# Reading a nanobody's interface with a bacterial ABM domain

The starting design is a 120-residue nanobody that sits against a helical stretch and a neighbouring strand of a bacterial ABM domain-containing protein.

Target sequence: MILIAKASFPPSSLKEAAKIFSRLPKLPATVKRHGPFFRFDEKGNFLYFSLFKFSEARISFEEKKFLLQRLQAFRDVPGFASSVEEWMNMEETLDAIKKGSADETARTGQP

Starting nanobody: QVQLQESGGGLVQPGGSLRLSCAASGSIFRIEIMGWYRQDPGKGRELVALIYLDGEIDYAGSVKGRFTISRDNAKNTVYLEMSSLKPEDTAVYYCNAVILLPSRVYRDFWGQGTQVTVSS

In silico complex, binder last:
């Protein structure tokens, strides 16, 4: 399973954001991070991106703690905005397309 | 859009009991985590209890054995049964939920808070 964390924040919040990043708990052994990656947007804000690959299809108890921390740790940082997105790999995508086609056929009765 | 609605706060004597409820409504794909935090004036929010979709539960050490968290998934509702209440349990209690939206975006949501006061 893949989660993508994105964020944006103004340069004036960089010191506070960096402090919080340094205090985040270590990743669970079952989670691999690619990133963090940064760029600037047209307004000069920092844009953040990280990909988290989970070893299993379901989020374990320890991995849910990681998710909770990622959602909450930056709440008081001025101008900080973030999202955490669930993404499918190719196999999961093909399975979802297959199920969607089967469900549509069954629902409408059309082969 | 998701809303969390809290109820059940109030004034109680030491040793008394209260039950807090929080119902989630709106466009929800799955609720992974529900829980309660509390806040004293001038302090940060403190975790009280979390309940996970798979049934796992975390309690803060200060409430373990006195508070019981539970959830009713059919009603998207979390409960906090508080017993043997002490003056140090006085705080604003906030409902919190980690929700996967139909867009497949995770977000945390907060209630407005409900006051619990334990005094003689």
């Amino acid at each position: 399973m893949i989660l993508i964390a994105k964020a944006s924040f103004p340069p004036s919040s960089l010191k506070e954001a960096a402090k919080i990043f340094s205090r985040l708990p270590k990743l669970p052994a079952t989670v691999k991070r690619h990133g963090p990656f940064f760029r600037f947007d047209e307004k000069g804000n920092f844009l953040y991106f990280s990909l988290f690959k989970f070893s299993e299809a379901r989020i374990s108890f320890e991995e849910k703690k990681f998710l909770l921390q990622r959602l909450q740790a930056f709440r008081d940082v001025p101008g900080f905005a973030s999202s955490v997105e669930e993404w499918m790999n190719m196999e999961e995508t093909l399975d979802a397309i297959k199920k969607g086609s089967a469900d549509e056929t069954a629902r409408t009765g059309q082969p | 859009q998701v809303q969390l609605q809290e109820s059940g706060g109030g004034l109680v004597q030491p040793g008394g009991s209260l039950r807090l409820s929080c119902a989630a409504s709106g466009s929800i794909f799955r609720i992974e985590i529900m829980g309660w935090y509390r806040q004293d004036p001038g302090k940060g929010r403190e975790l009280v209890a979390l309940i996970y979709l798979d049934g796992e539960i975390d309690y803060a050490g200060s409430v373990k054995g006195r508070f019981t968290i539970s959830r009713d998934n059919a009603k998207n509702t979390v409960y906090l049964e508080m017993s043997s209440l002490k003056p140090e349990d006085t705080a604003v209690y906030y409902c919190n939920a980690v929700i996967l939206l139909p867009s497949r975006v995770y977000r945390d949501f907060w209630g407005q808070g409900t006051q619990v006061t334990v005094s003689s």

Numbering runs sequentially along each chain, without an antibody scheme. The nanobody's CDR1 and CDR2 loops gather around Phe61 and Lys64 on the target's helical face, while its Tyr37 and Asn96 hydrogen-bond to the target's Gln72. CDR3 pairs backbone to backbone with the target's strand at Val84 and Glu86. All structures and binding outcomes here are computed, and none is measured. Every mutation is made in the nanobody, on the running best.

## The loops facing the helix and strand

What does Phe29→Arg + Glu56→Arg do? Phe29 has no lasting target contact, and Glu56 rests against the target's Phe61. The pair is predicted to boost binding and becomes the running best. Arg29 stays unengaged and Arg56 still lies on Phe61. Elsewhere, the nanobody's Arg45 and Leu50 reach the target's Arg75 and Leu68, respectively. The mutated residues' own contacts leave the gain unexplained.

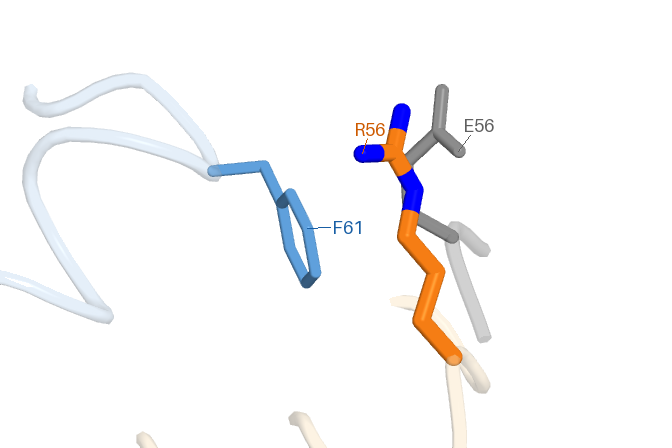
Glu56→Arg beside the target's Phe61, with the old side chain gray, the new one orange and target residues blue. Throughout, dashed lines are the polar contacts of just the one model drawn; the description keeps to bonds found in a majority of the models.

How does Tyr106→Glu + Arg107→Tyr fare? Tyr106 packs against the target's Leu3, Ile59, Leu67 and Val84, while Arg107 grazes Leu71 and Ser83. The variant is predicted to be severely damaging, and no reliable binding mode emerges. Burying a negative charge among greasy side chains is a plausible cause, though either mutation could contribute.

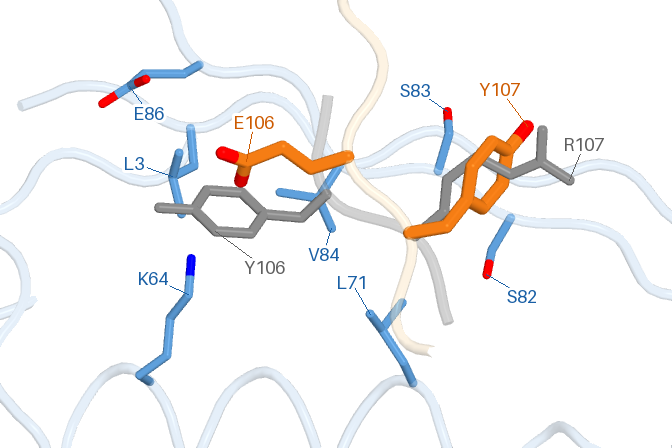
Tyr106→Glu + Arg107→Tyr near the target's Leu3, Leu71, Ser83 and Val84.

What about Tyr52→Phe + Tyr106→Ile? Tyr52 lies across the target's Phe61, Lys64 and Lys65, and Tyr106 occupies the hydrophobic patch by Val84. Together these are predicted to diminish binding sharply. Phe52 keeps only Phe61, and Ile106 holds Leu67 and Val84 but loses Leu3 and Ile59. Reduced coverage at either site may be responsible.

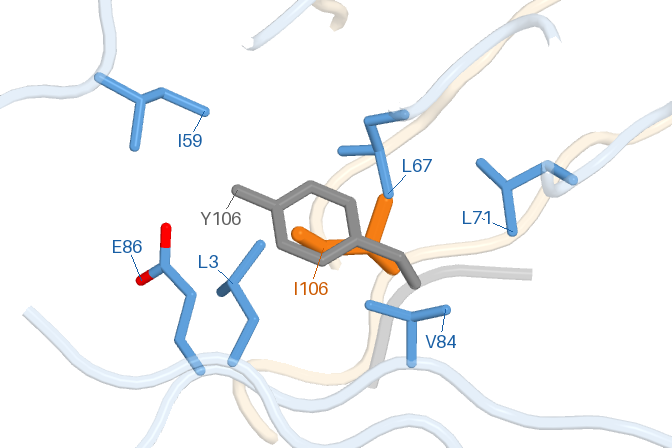
Tyr106→Ile among the target's Leu3, Ile59, Leu67 and Val84.

How does the interface take Leu50→Ile + Asn96→Gln? Leu50 contacts the target's Leu68, and Asn96 hydrogen-bonds to its Gln72. The result is predicted to be damaging. Both replacements merely brush the target, and the hydrogen bond disappears. Shifting a branch or lengthening an amide preserves the chemistry but apparently spoils the geometry.

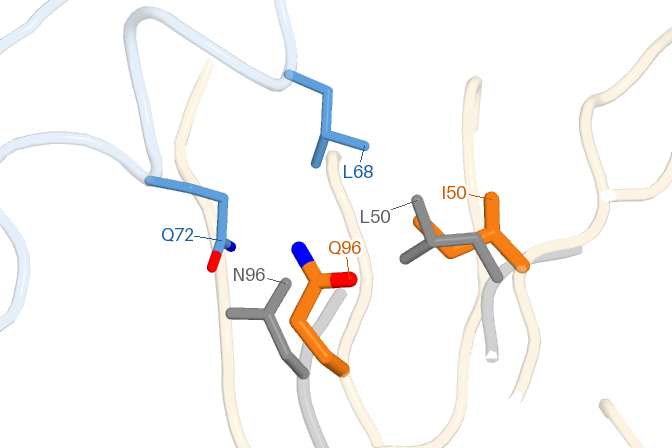
Leu50→Ile + Asn96→Gln opposite the target's Leu68 and Gln72.

What follows from Ile57→Thr + Arg104→Gly? Ile57 makes no steady contact, while Arg104 meets the target's Glu86 through a backbone hydrogen bond and a salt bridge. This variant is predicted to diminish binding. Gly104 keeps the backbone bond but loses the bridge, although the nanobody's Arg29 now pairs with Glu86. Glycine may also loosen the loop, and Thr57 cannot be ruled out.

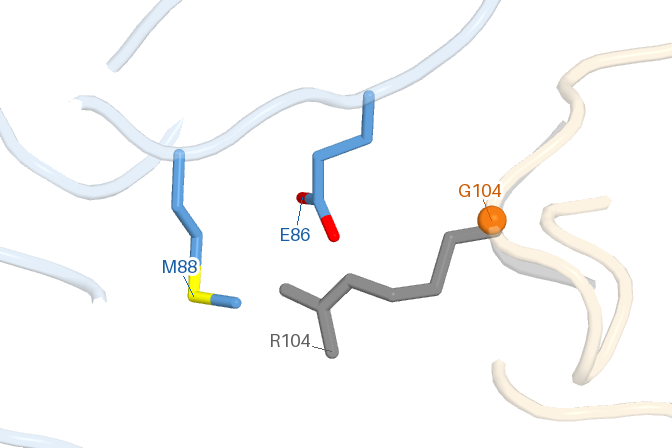
Arg104→Gly beside the target's Glu86 and Met88.

What happens with Ile33→Tyr alone? Ile33 sits against the target's Leu68. The mutation is predicted to be very damaging. Tyr33 forms a hydrogen bond to Gln72, but the nanobody's Leu50, Tyr52 and Val98 each lose packing on the helix. The larger ring probably displaces its neighbours.

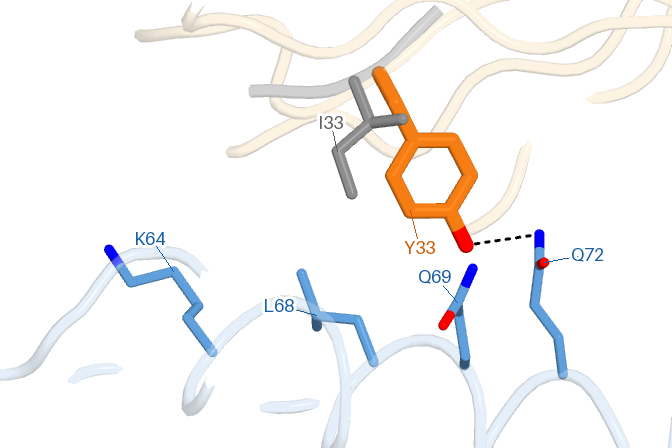
Ile33→Tyr near the target's Lys64, Leu68, Gln69 and Gln72.

And Tyr52→Ile + Asp58→Tyr? Tyr52 spans the target's Phe61, Lys64 and Lys65, the last of which Asp58 only skims. Binding is predicted to diminish greatly, and the complex has no dependable arrangement. Isoleucine may be too short to cover the same surface, or the added ring at 58 may interfere.

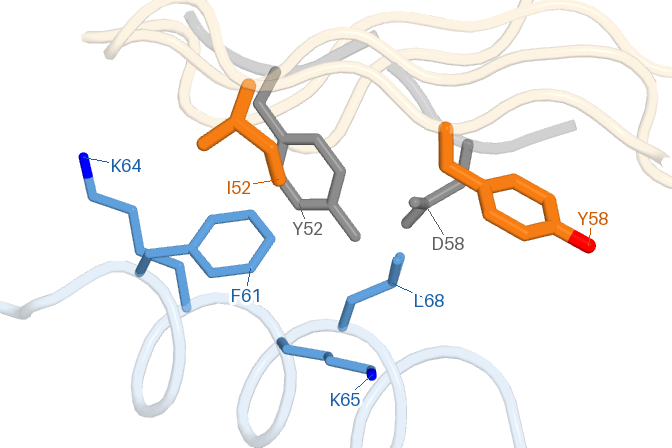
Tyr52→Ile + Asp58→Tyr by the target's Phe61, Lys64 and Lys65.

What does Tyr106→His change? Tyr106 touches the target's Leu3, Ile59 and Leu67 and pairs with the backbone of Val84. Histidine is predicted to boost binding greatly and is carried forward. It keeps the backbone pairing, packs against Lys64, Leu68, Val84 and Glu86, and hydrogen-bonds to Glu86. A small polar ring seems to suit this boundary between greasy and charged residues. The neighbours adjust too, with the nanobody's Glu32 settling onto the target's Phe61 and Leu68.

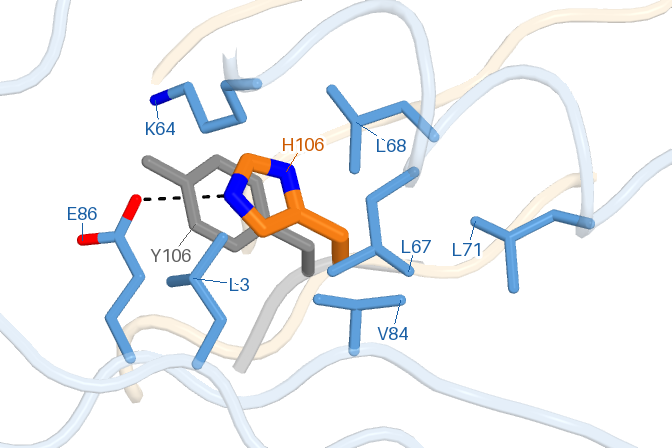
Tyr106→His among the target's Lys64, Leu68, Val84 and Glu86.

## Along the helical face

Where does Ile33→Met + Arg56→Gly lead? Ile33 contacts the target's Leu68, and Arg56 now forms a salt bridge with Glu62 while lying near the like-charged Lys65. The combination is predicted to be highly damaging. Met33 trades Leu68 for Gln72, and Gly56 has no lasting contact. Either the lost hydrophobic fit or the lost bridge could account for it.

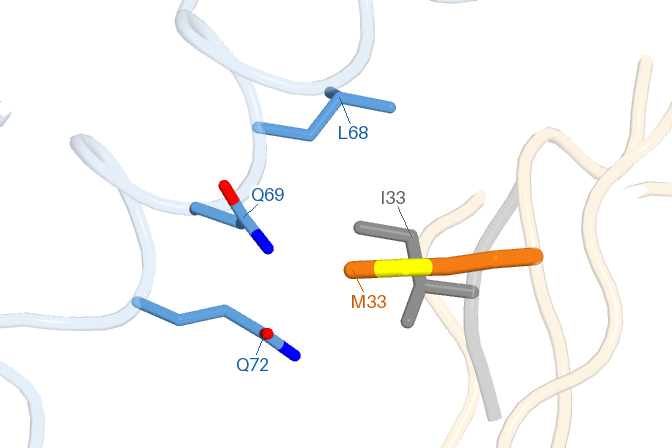
Ile33→Met beside the target's Leu68, Gln69 and Gln72.

What comes of Tyr52→Gln + Arg56→Tyr? In the running best, Tyr52 packs on the target's Phe61, Lys65 and Gln69 and hydrogen-bonds to Gln69, while Arg56 pairs with Glu62. These mutations are predicted to diminish binding steeply, leaving the nanobody's placement uncertain. Glutamine can hydrogen-bond but lacks a ring's broad face, and Tyr56 cannot form a salt bridge; either may matter.

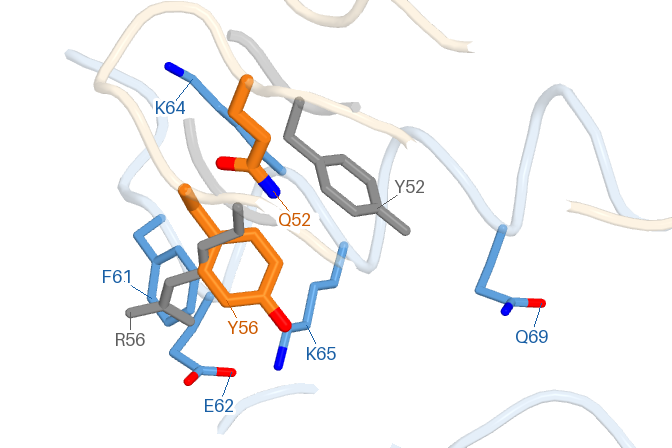
Tyr52→Gln + Arg56→Tyr near the target's Phe61, Glu62, Lys65 and Gln69.

What is the effect of Leu53→Val + Val98→Ala? Leu53 leans on the target's Phe61, and Val98 on Leu68 and Gln72. The pair is predicted to be strongly damaging. Val53 still reaches Phe61, but Ala98 loses Leu68 and scarcely meets Gln72. A gap at 98 is the likelier cause, though it is not tested alone.

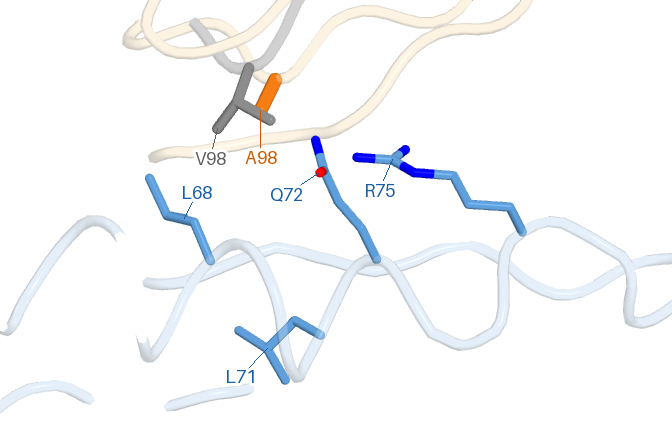
Val98→Ala facing the target's Leu68, Leu71 and Gln72.

How about Tyr52→Leu + Arg56→Phe? Tyr52 supplies packing and the hydrogen bond to the target's Gln69, and Arg56 supplies the bridge to Glu62. A large drop in binding is predicted, with no trustworthy model of the complex. Purely hydrophobic side chains probably make poor partners for this polar part of the helix.

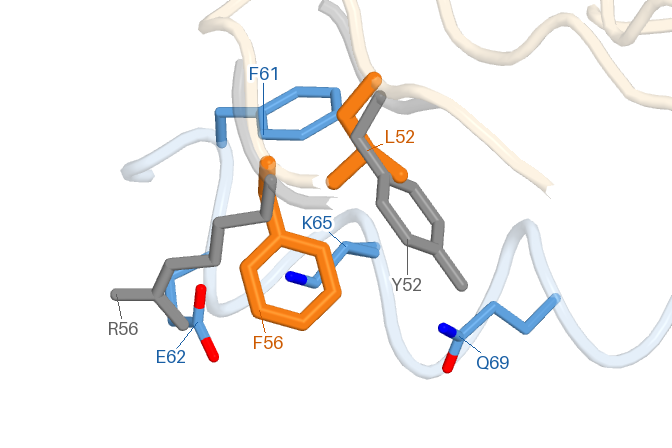
Tyr52→Leu + Arg56→Phe, laid onto the earlier design's pose, near the target's Phe61, Glu62, Lys65 and Gln69.

What does Arg56→Glu + Asp108→Met bring? Arg56 lies between the target's Glu62 and Lys65, and Asp108 makes only glancing contact with Leu71 and Gln72. The variant is predicted to be advantageous and becomes the running best. Glu56, the original residue, forms a salt bridge with Lys65, while Met108 packs against Leu71, Gln72 and Arg75. Methionine's flexible, nonpolar chain plausibly suits Leu71 and the carbon stems beside it, but the two mutations' shares cannot be separated.

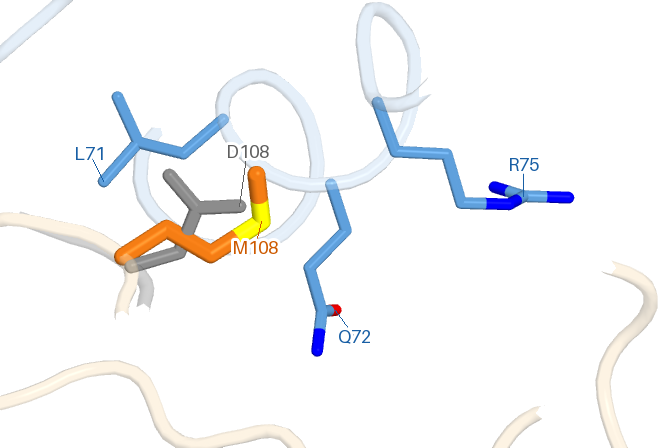
Asp108→Met against the target's Leu71, Gln72 and Arg75.

## Between helix and strand

What does His106→Phe do? His106 now hydrogen-bonds to the target's Lys64 and the Val84 backbone, and also packs against Leu68 and Glu86. Phenylalanine is predicted to be severely damaging, and no convincing pose is found. Its ring is larger and cannot form hydrogen bonds, suggesting that aromatic character alone is not enough here.

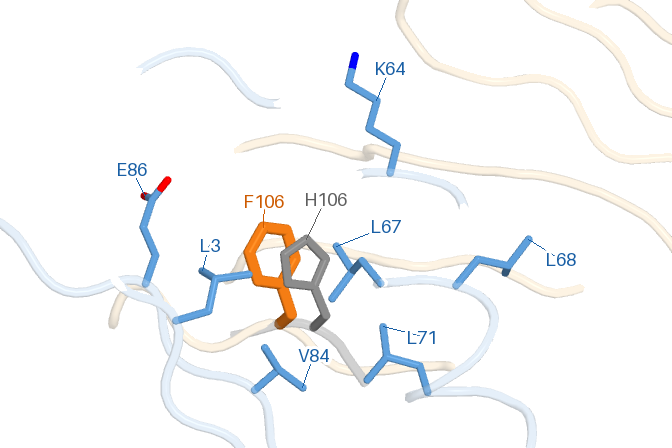
His106→Phe among the target's Lys64, Leu68, Val84 and Glu86.

And the return to the original residue, His106→Tyr? The histidine links the target's Lys64 on the helix with Val84 on the strand. The reversal is predicted to diminish binding substantially. Tyr106 hydrogen-bonds to Glu86 but loses Lys64, and the nanobody's Glu32 and Ile33 come off the target's Phe61. Since tyrosine also has a polar group, histidine's compact shape probably matters as well.

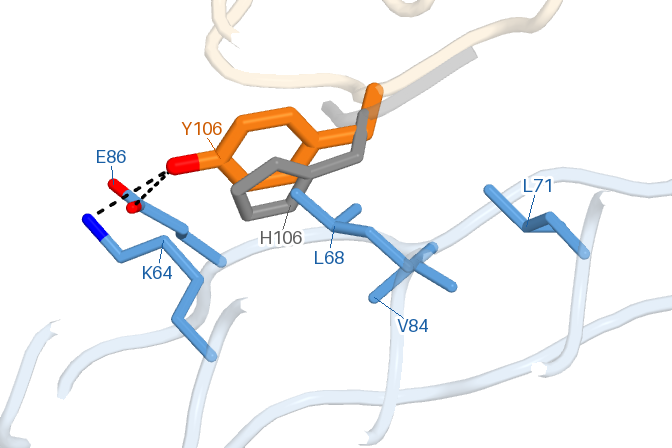
His106→Tyr beside the target's Lys64, Leu68, Val84 and Glu86.

## Around the target's Phe61

How does Ile33→Gln fare? Ile33 now touches the target's Phe61, Leu68 and Gln72. The substitution is predicted to be very damaging. Gln33 keeps only Leu68, and the nanobody's Tyr52 loses its hydrogen bond to the target's Gln69. Taken with the tyrosine and methionine variants, this suggests a preference for a compact, branched, hydrophobic side chain.

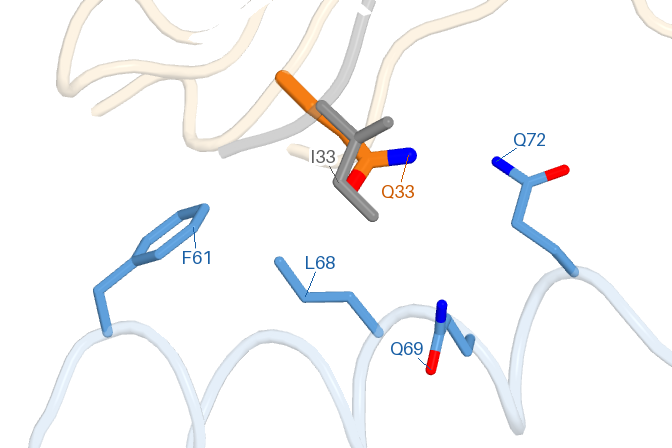
Ile33→Gln near the target's Phe61, Leu68, Gln69 and Gln72.

What happens with Tyr52→Asn by itself? Tyr52 rests on the target's Phe61 and Lys65 and hydrogen-bonds to Gln69. The mutation is predicted to diminish binding sharply. Asn52 retains only Phe61, and the nanobody shifts, bringing its Glu32 and Ile33 against the target's Lys64. With no second mutation involved, this suggests that tyrosine's ring and reach help set the pose.

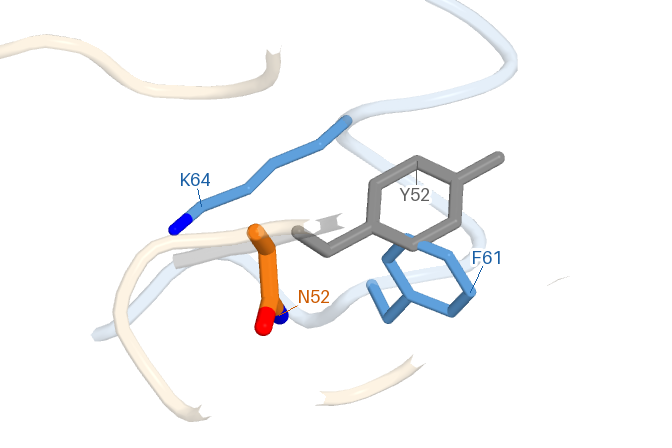
Tyr52→Asn near the target's Phe61 and Lys64, with the old binder laid onto the new pose.

What about Tyr52→Asn + Leu100→Tyr? Tyr52 sits on the target's helix at Phe61, Lys65 and Gln69, while Leu100 packs against Glu86 on the strand. The pair is predicted to be highly damaging and yields no credible binding mode. Asn52 alone already carries a large predicted cost, so this says little about Tyr100 beyond its failure to compensate.

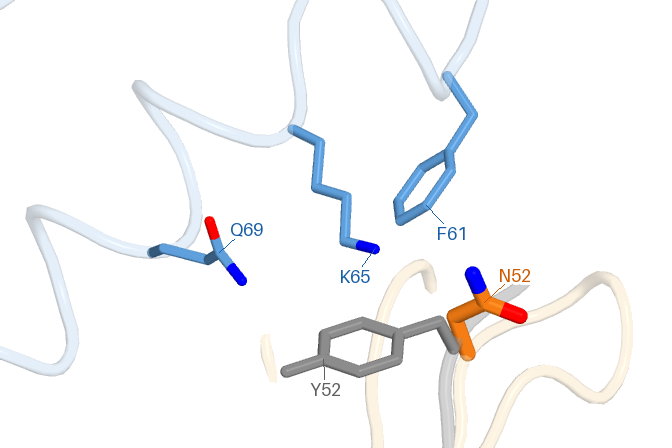
Tyr52→Asn, laid onto the earlier design's pose, by the target's Phe61, Lys65 and Gln69.

What does Arg30→Lys + Leu53→Phe change? Arg30 sits close to the target's like-charged Lys64, and Leu53 contacts Phe61. The pair is predicted to be tolerated, with binding about unchanged, so the running best stands. Lys30 keeps the same unfavourable charge pairing and Phe53 still packs on Phe61, which may explain the lack of movement.

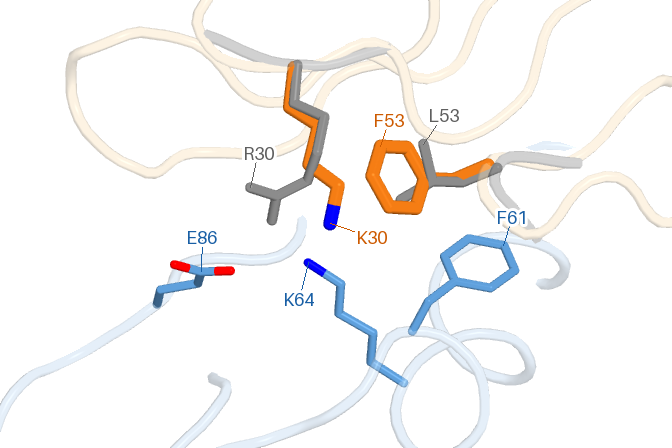
Arg30→Lys + Leu53→Phe near the target's Phe61, Lys64 and Glu86.

## What this target wants from a binder

The best design overall carries Phe29→Arg + Tyr106→His + Asp108→Met, with position 56 back at glutamate. Its interface is modelled with confidence, and it is predicted to bind far better than the start.

Final nanobody: QVQLQESGGGLVQPGGSLRLSCAASGSIRRIEIMGWYRQDPGKGRELVALIYLDGEIDYAGSVKGRFTISRDNAKNTVYLEMSSLKPEDTAVYYCNAVILLPSRVHRMFWGQGTQVTVSS

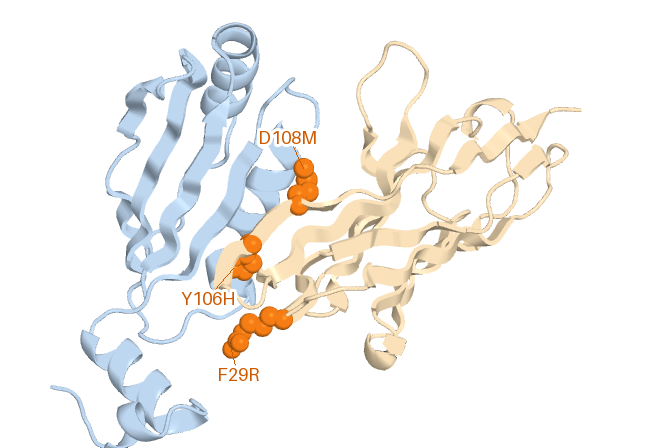
The whole final complex, with the target pale blue, the binder pale orange and the side chains that differ from the start as orange spheres.

The predictions favor a binder that holds helix and strand together. The clearest preferences are a small, hydrogen-bonding histidine at 106, between the target's Lys64 and Val84; a branched, hydrophobic isoleucine at 33, against Phe61 and Leu68; and tyrosine at 52, packing on Phe61 and reaching Gln69.

Evidence from paired mutations is less direct. It favors valine at 98 against the target's Leu68, asparagine at 96 for Gln72, arginine at 104 for Glu86, and methionine at 108 over Leu71. Either charge at 56 can find a partner, Glu62 or Lys65, and positions 30 and 53 appear to allow similar chemistry.

The predictions argue against larger rings at 106, bulky or polar residues at 33, replacing Tyr52, and trimming the side chains at 98 or 104. On this surface, a new hydrogen bond is not expected to make up for disturbed packing around it.